The starting design was a helical minibinder of 77 residues that could not be placed with confidence anywhere on its target, Gp52. Every structure and effect on binding described here was computed, and none was measured.

The target sequence was: MSVITDRFEAVDESGNKYNVVVRQDVIDTSTFAEQSSELSLKEYRLSNGEPLNRVSENVFRLVRSGVEITRI

The binder began as: SVEKQERRIKRVLEIALKKGALQIDVLDYIKDFLNRHKKDLGNPKKRKKMYEFIKNLLKKNSPGFDIEALKKAFGLN

The two are predicted to dock like this:
Amino acid sequence: MSVITDRFEAVDESGNKYNVVVRQDVIDTSTFAEQSSELSLKEYRLSNGEPLNRVSENVFRLVRSGVEITRI
Amino acid sequence: SVEKQERRIKRVLEIALKKGALQIDVLDYIKDFLNRHKKDLGNPKKRKKMYEFIKNLLKKNSPGFDIEALKKAFGLN
Repeated sequence: MSVITDRFEAVDESGNKYNVVVRQDVIDTSTFAEQSSELSLKEYRLSNGEPLNRVSENVFRLVRSGVEITRI
Repeated sequence: SVEKQERRIKRVLEIALKKGALQIDVLDYIKDFLNRHKKDLGNPKKRKKMYEFIKNLLKKNSPGFDIEALKKAFGLN
């Protein structure tokens, strides 16, 4: 089950603004504790679906173009 | 102590990051996971399950990671 866990704005060096959506899956962790779950690694995408790679704490790179954007 | 064990685990992770065997988002996730389940490190059964969860995550996302070093840091034989 995939859920949106965060949304934020980011900006590139030219001042263009982007809307980022963070999604995570719910992982069944019953082997860890009875009837328990854990959130997966975060997946970052622009609101239009374009994928991002996280480069550092606040910097992301558009997979398609290589443009770096920084969380505001 | 739980604190000493947590430090050993984090040191293994930091070394792996420096070597390029671990990515920053995976490191941050594991640190957050350890914080959420810190009290469970004192329970051998739960500690082993924490290790197994992290091992599976690393096999998927960080194939060059030294799993044996992590197992030692968790105090498992």

Replacements were made in the binder, each time on the best design so far, and residues are the binder's unless assigned to the target.

The first design carried I24G+Y29F in the second helix, where neither original residue had known contacts. It underperformed in silico and was set aside. It too lacked a reliable placement, so no contact could explain the result.

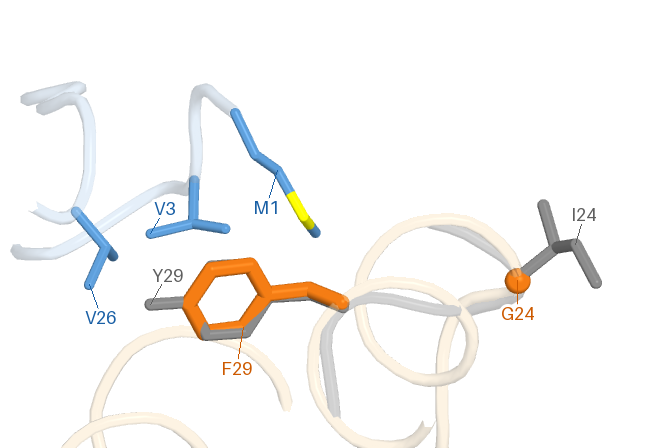
I24G+Y29F near target M1, V3 and V26, with the old binder laid onto the new pose, old side chains gray, new ones orange and target residues blue. Each close-up shows one of several predicted models, with close polar atoms joined by dashes; the text follows the consensus of the predictions, so the two can differ.

V26T put a hydroxyl in place of a methyl group in the same helix, again at a position with no known partner. The replacement was predicted to weaken binding, and valine stayed. The binder's position remained uncertain, as did the cause.

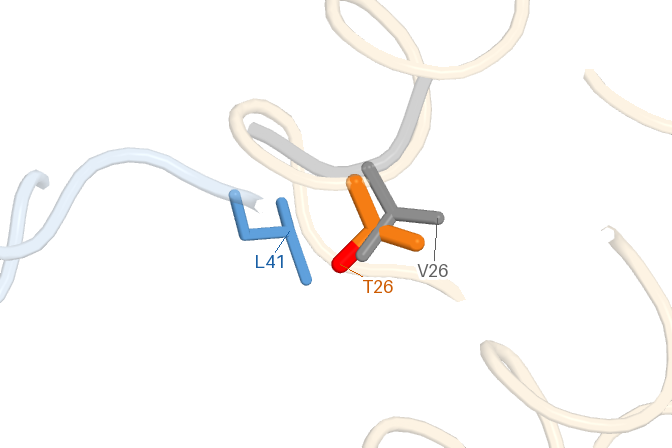
V26T beside target L41.

D25E+S62M lengthened an acidic side chain in the second helix and replaced a loop serine, neither with assignable contacts. The pair brought a predicted gain and was carried forward. The binder now took a defined position, with E25 forming a salt bridge to target R54 while resting against and hydrogen bonding to target Y44. M62 found no lasting partner. Glutamate's longer reach may have helped, although neither replacement was tried alone.

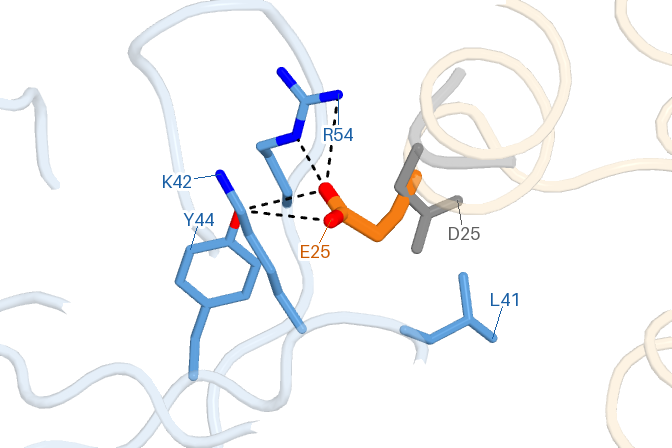
D25E among target L41, K42, Y44 and R54.

E25D+D32I shortened the glutamate that met target Y44 and R54, and made hydrophobic a second-helix position that had no consistent target contact. This design underperformed in silico and was dropped. The binder no longer settled in a definite place, and the effects of the two replacements could not be separated.

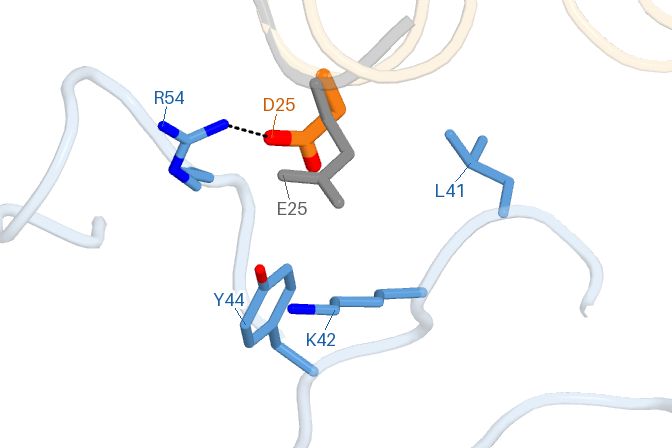
E25D with target L41, K42, Y44 and R54.

L22K+E25D combined the same shortening, beside target Y44 and R54, with lysine in place of a loop leucine that had no regular partner. The result was a large predicted gain, and this became the best design so far. D25 only grazed target L41 and R54, and K22 made no lasting contact, but the whole binder shifted. In the first helix, K4 paired with target E34, R11 met target T29 and V12 met target I27, while I24, V26 and F53 left target V55, L41 and T29, respectively. The benefit probably came from this new arrangement, which could not be credited to either replacement alone.

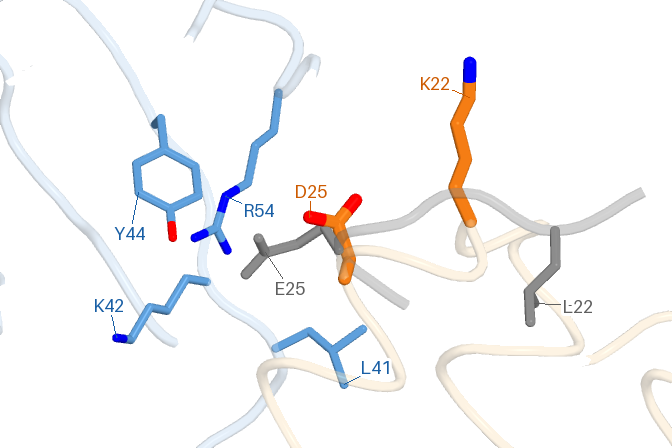
L22K+E25D with target L41, K42, Y44 and R54.

A21W+Y29W introduced two tryptophans. A21, in a loop, had just brushed target L41, whereas Y29 lay across target L39, S40 and L41 and hydrogen bonded to the backbone of that L39. A large predicted loss followed, and both were discarded. W21 lay against target L41, K42 and E43, and W29 against target E38 and L41 with the backbone bond intact. Salt bridges also formed elsewhere, so the contacts did not explain the loss, though the added bulk may have been hard to accommodate.

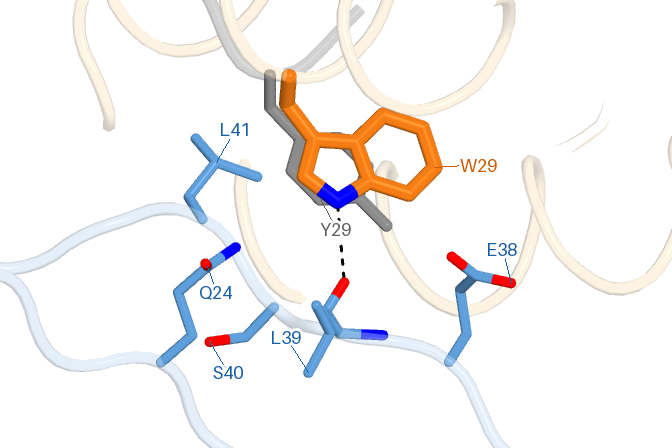
Y29W near target Q24, E38, L39, S40 and L41.

D25G removed the side chain that lightly touched target L41 and R54. It was predicted to be very harmful and was not kept. No reliable placement remained. Since the aspartate made so little contact, glycine's tendency to loosen a helix was a plausible cause, as was the loss of negative charge near target R54.

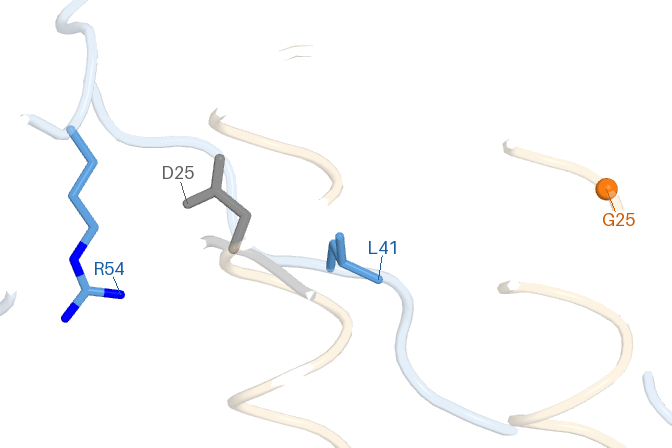
D25G near target L41 and R54, with the variant laid onto the earlier design's pose.

Y29N substituted a small amide for the ring that covered target L39, S40 and L41. Predicted binding was essentially unchanged, and tyrosine was retained. N29 hydrogen bonded to the target backbone at L39 and S40 and still touched target L41, while D25 and D28 formed salt bridges with target R54 and K42, respectively. These polar contacts may have made up for the missing ring.

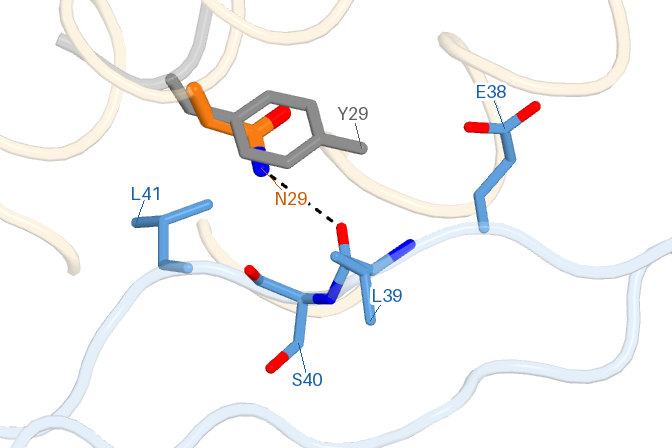
Y29N alongside target E38, L39, S40 and L41.

F33I replaced a second-helix ring that rested on target E38. The design performed about equally in silico and was not adopted. I33 had no persistent contact and Y29 let go of target L39 and S40, while D25 gained a salt bridge to target R54. Either the lost contacts mattered little or the new one offset them.

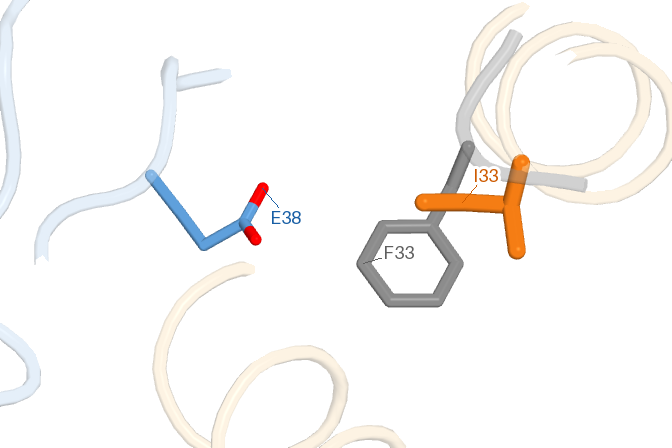
F33I next to target E38.

D28E+F33Y made two conservative changes in the second helix, where D28 lay against target R54 in a salt bridge and F33 touched target E38. The pair was predicted to be harmless but offered no advance. E28 kept the salt bridge and Y33 the contact with target E38, so similar chemistry apparently did similar work.

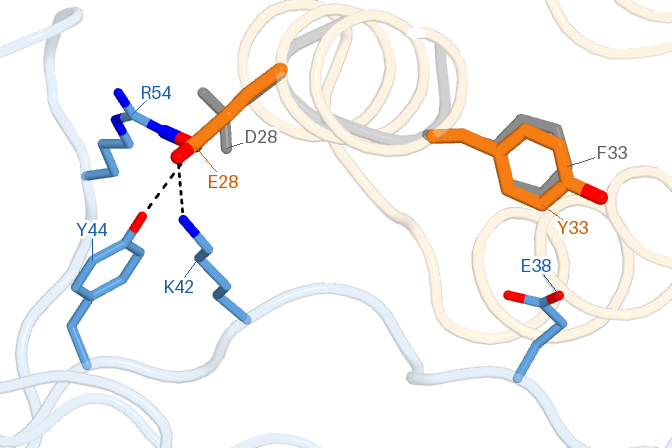
D28E+F33Y with target E38, K42, Y44 and R54.

K4S+Y29M replaced the lysine paired with target E34 and the tyrosine lying along target L39 to L41. There was no clear predicted gain or loss, and the best design so far stood. S4 hydrogen bonded to target E34, and M29 touched target S40 and L41 without the backbone bond. R7 took up a salt bridge to target E34 and a bond to the backbone of target T29, which suggested that a neighbor could cover for the lysine.

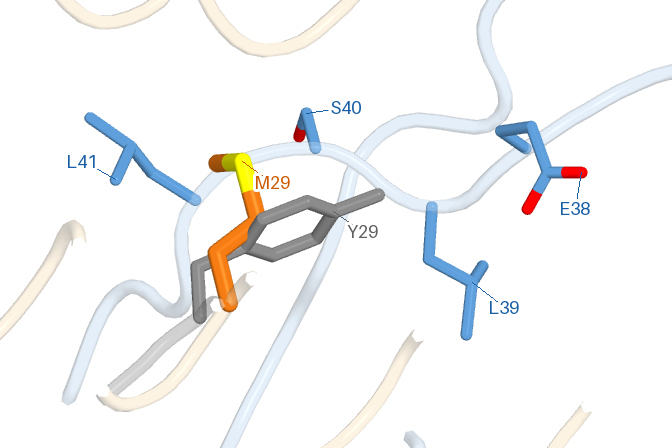
Y29M beside target E38, L39, S40 and L41.

D28F exchanged the aspartate paired with target R54 for an aromatic ring. It was predicted to strengthen binding and was carried forward. Although the salt bridge was gone, F28 spread over target R54, S56 and E57. I24 moved from target S56 to V55, and K22 hydrogen bonded to target N53. Even charged side chains offer surfaces on which a ring can lie, and this broader fit was probably worth more than an ion pair competing with water.

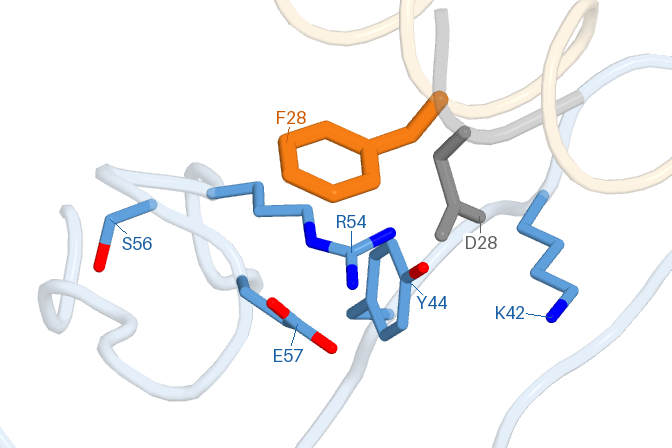
D28F among target K42, Y44, R54, S56 and E57.

H37Y enlarged a second-helix residue that hydrogen bonded to target E38. The replacement was neutral in silico, so histidine stayed. Y37 preserved the bond and also leaned on that glutamate, but F33 lost its own contact there, so one ring may simply have stood in for another.

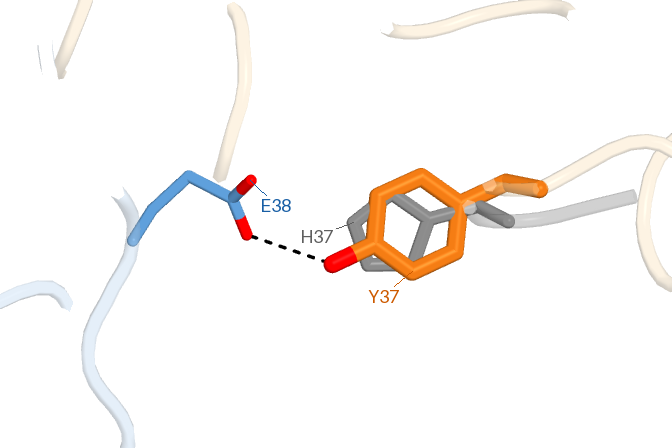
H37Y beside target E38.

F28D+H37Y paired that replacement at target E38 with removal of the ring covering target R54, S56 and E57. This design underperformed in silico and was discarded. D28 regained its salt bridge to target R54, Y37 behaved as before, and the contacts with target N53 and V55 disappeared. Because H37Y alone had been neutral, the loss most likely came from giving up F28.

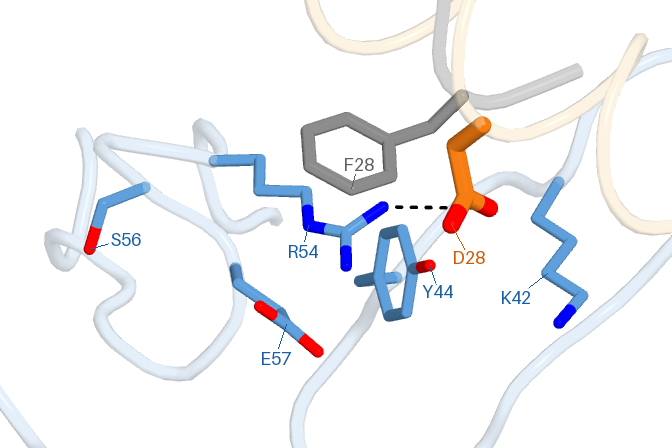
F28D with target K42, Y44, R54, S56 and E57.

Q5Y changed a first-helix glutamine that had no sustained contact with the target. The design outperformed the best design so far in silico and took its place. Y5 made no lasting contact either, but nearby R8 now lay against target S36 and E38, forming a salt bridge with the latter, while K22 lost its bond to target N53. The effect was presumably indirect, perhaps through the seating of the first helix.

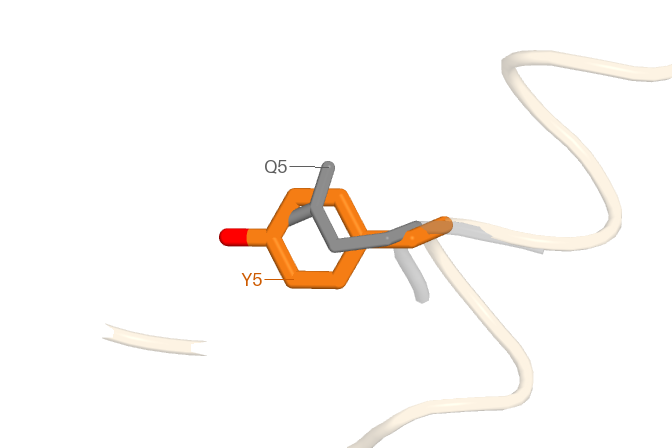
Q5Y, with no target residue close enough to be drawn.

K19Q+Y29I replaced a first-helix lysine paired with the target's D25, along with the tyrosine spanning target L39 to L41. Together they were predicted to be harmful, and neither was kept. Q19 merely skimmed target L41, I29 touched only that leucine, and A16 lost contact with it. Since position 29 had tolerated asparagine and methionine, the missing salt bridge was a reasonable suspect, but the branched isoleucine could also have fitted poorly.

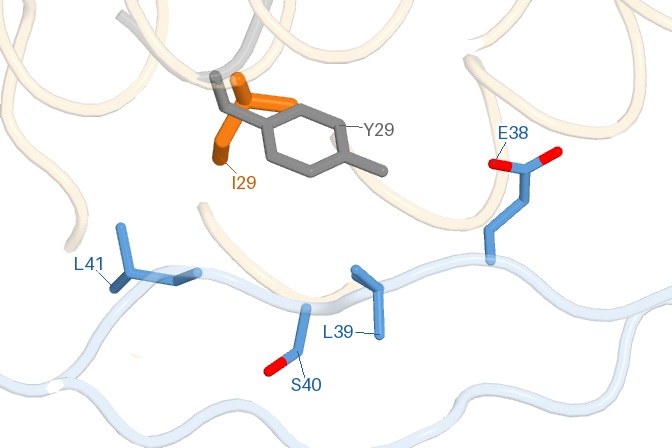
Y29I near target E38, L39, S40 and L41.

V12I+K22R enlarged the valine touching target I27 and E38 and the loop lysine that scarcely reached target N53. Predicted binding stayed about level, and the pair was not adopted. I12 kept both partners, and R22 lay against target N53 and hydrogen bonded to the backbone of target R54. Losses elsewhere, including the contact of I15 with target I27, may have canceled any benefit.

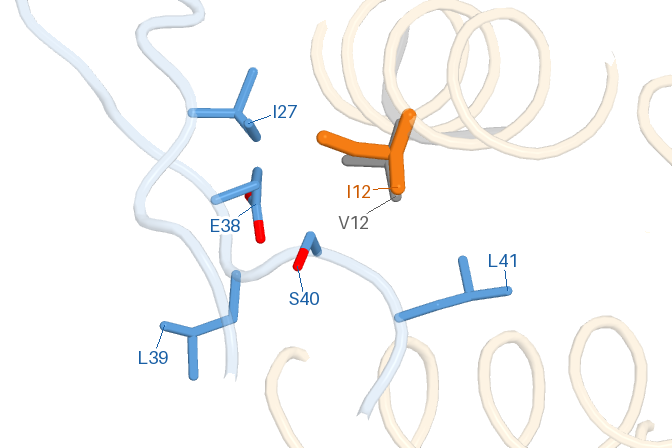
V12I with target I27, E38, L39, S40 and L41.

R7Q removed the charge from a first-helix position that rested against target T31. It was predicted to be harmless, though no better, and arginine remained. Q7 had no stable partner and R8 lost touch with target S36, which suggested that both contacts were dispensable.

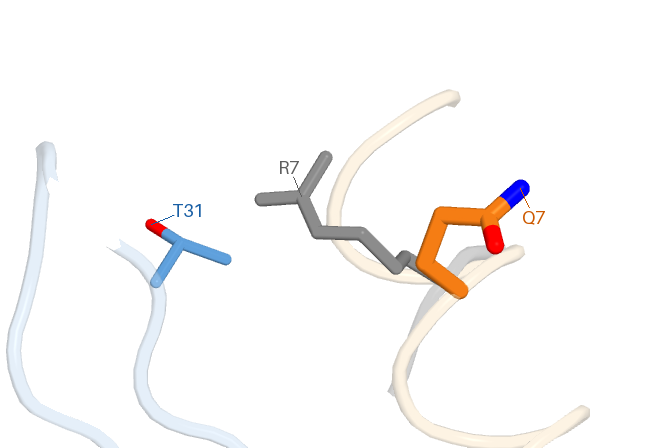
R7Q near target T31.

K22I+F28D replaced the lysine at the edge of target N53 and the ring lying over target R54, S56 and E57. The predicted loss was large, and the design was rejected. The binder could no longer be placed reliably. Removing F28 had been unfavorable before, and a hydrophobic residue in the loop may have added to the cost, but their shares were not separated.

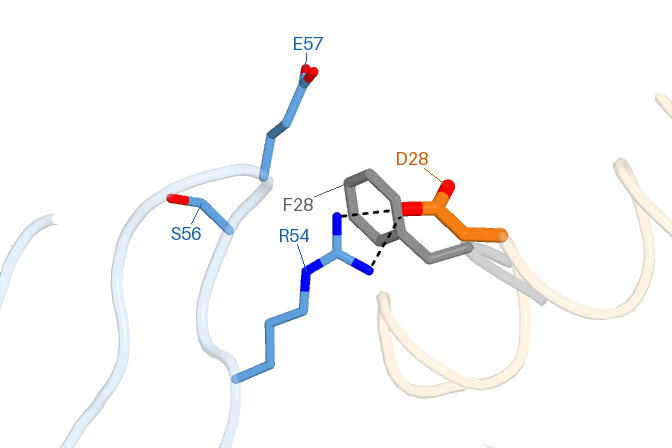
F28D beside target R54, S56 and E57.

The best design overall carried Q5Y+L22K+D28F+S62M, with position 25 back at its original aspartate. It far outperformed the starting design in silico, and its interface was modeled with confidence.

Its sequence was: SVEKYERRIKRVLEIALKKGAKQIDVLFYIKDFLNRHKKDLGNPKKRKKMYEFIKNLLKKNMPGFDIEALKKAFGLN

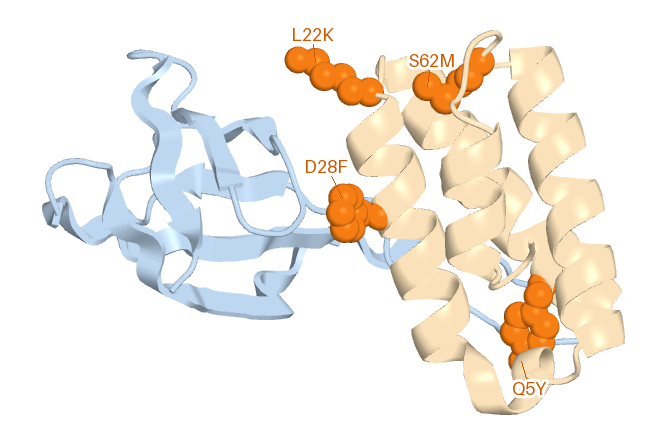
The whole final complex, with the target pale blue, the binder pale orange and side chains that differ from the start as orange spheres.

The predictions favored a binder that laid two helices against the strands and loops of Gp52, with hydrophobic contacts flanked by complementary charges. On the first helix, this meant aliphatic side chains at 12 and 15 against target I27, and alanine at 16 against target L41. Basic residues at 4, 8 and 19 paired with the target's E34, E38 and D25, respectively, while R11 lay along target I27 and T29 and bonded to the backbone of the target's D28. On the second helix, the clearest preference was for phenylalanine over an acid at 28, covering target R54, S56 and E57, with I24 nearby on target V55 and S56. D32 paired with target K42, and F33, R36 and H37 gathered around target E38. Several of these positions, including 8, 11, 15, 16 and 36, were never varied, so their roles rested on the modeled contacts alone.

The predictions left some freedom at 7, 33 and 37, and at 29, where tyrosine, asparagine and methionine all reached target S40 and L41. They also favored tyrosine at 5 and designs with a basic residue at 22, although Y5 and K22 had little direct contact with the target. They argued against glycine at 25 and a return to aspartate at 28 and, less certainly because the replacements came in pairs, against tryptophans at 21 and 29, isoleucine at 22, 29 or 32, and loss of the positive charge at 19.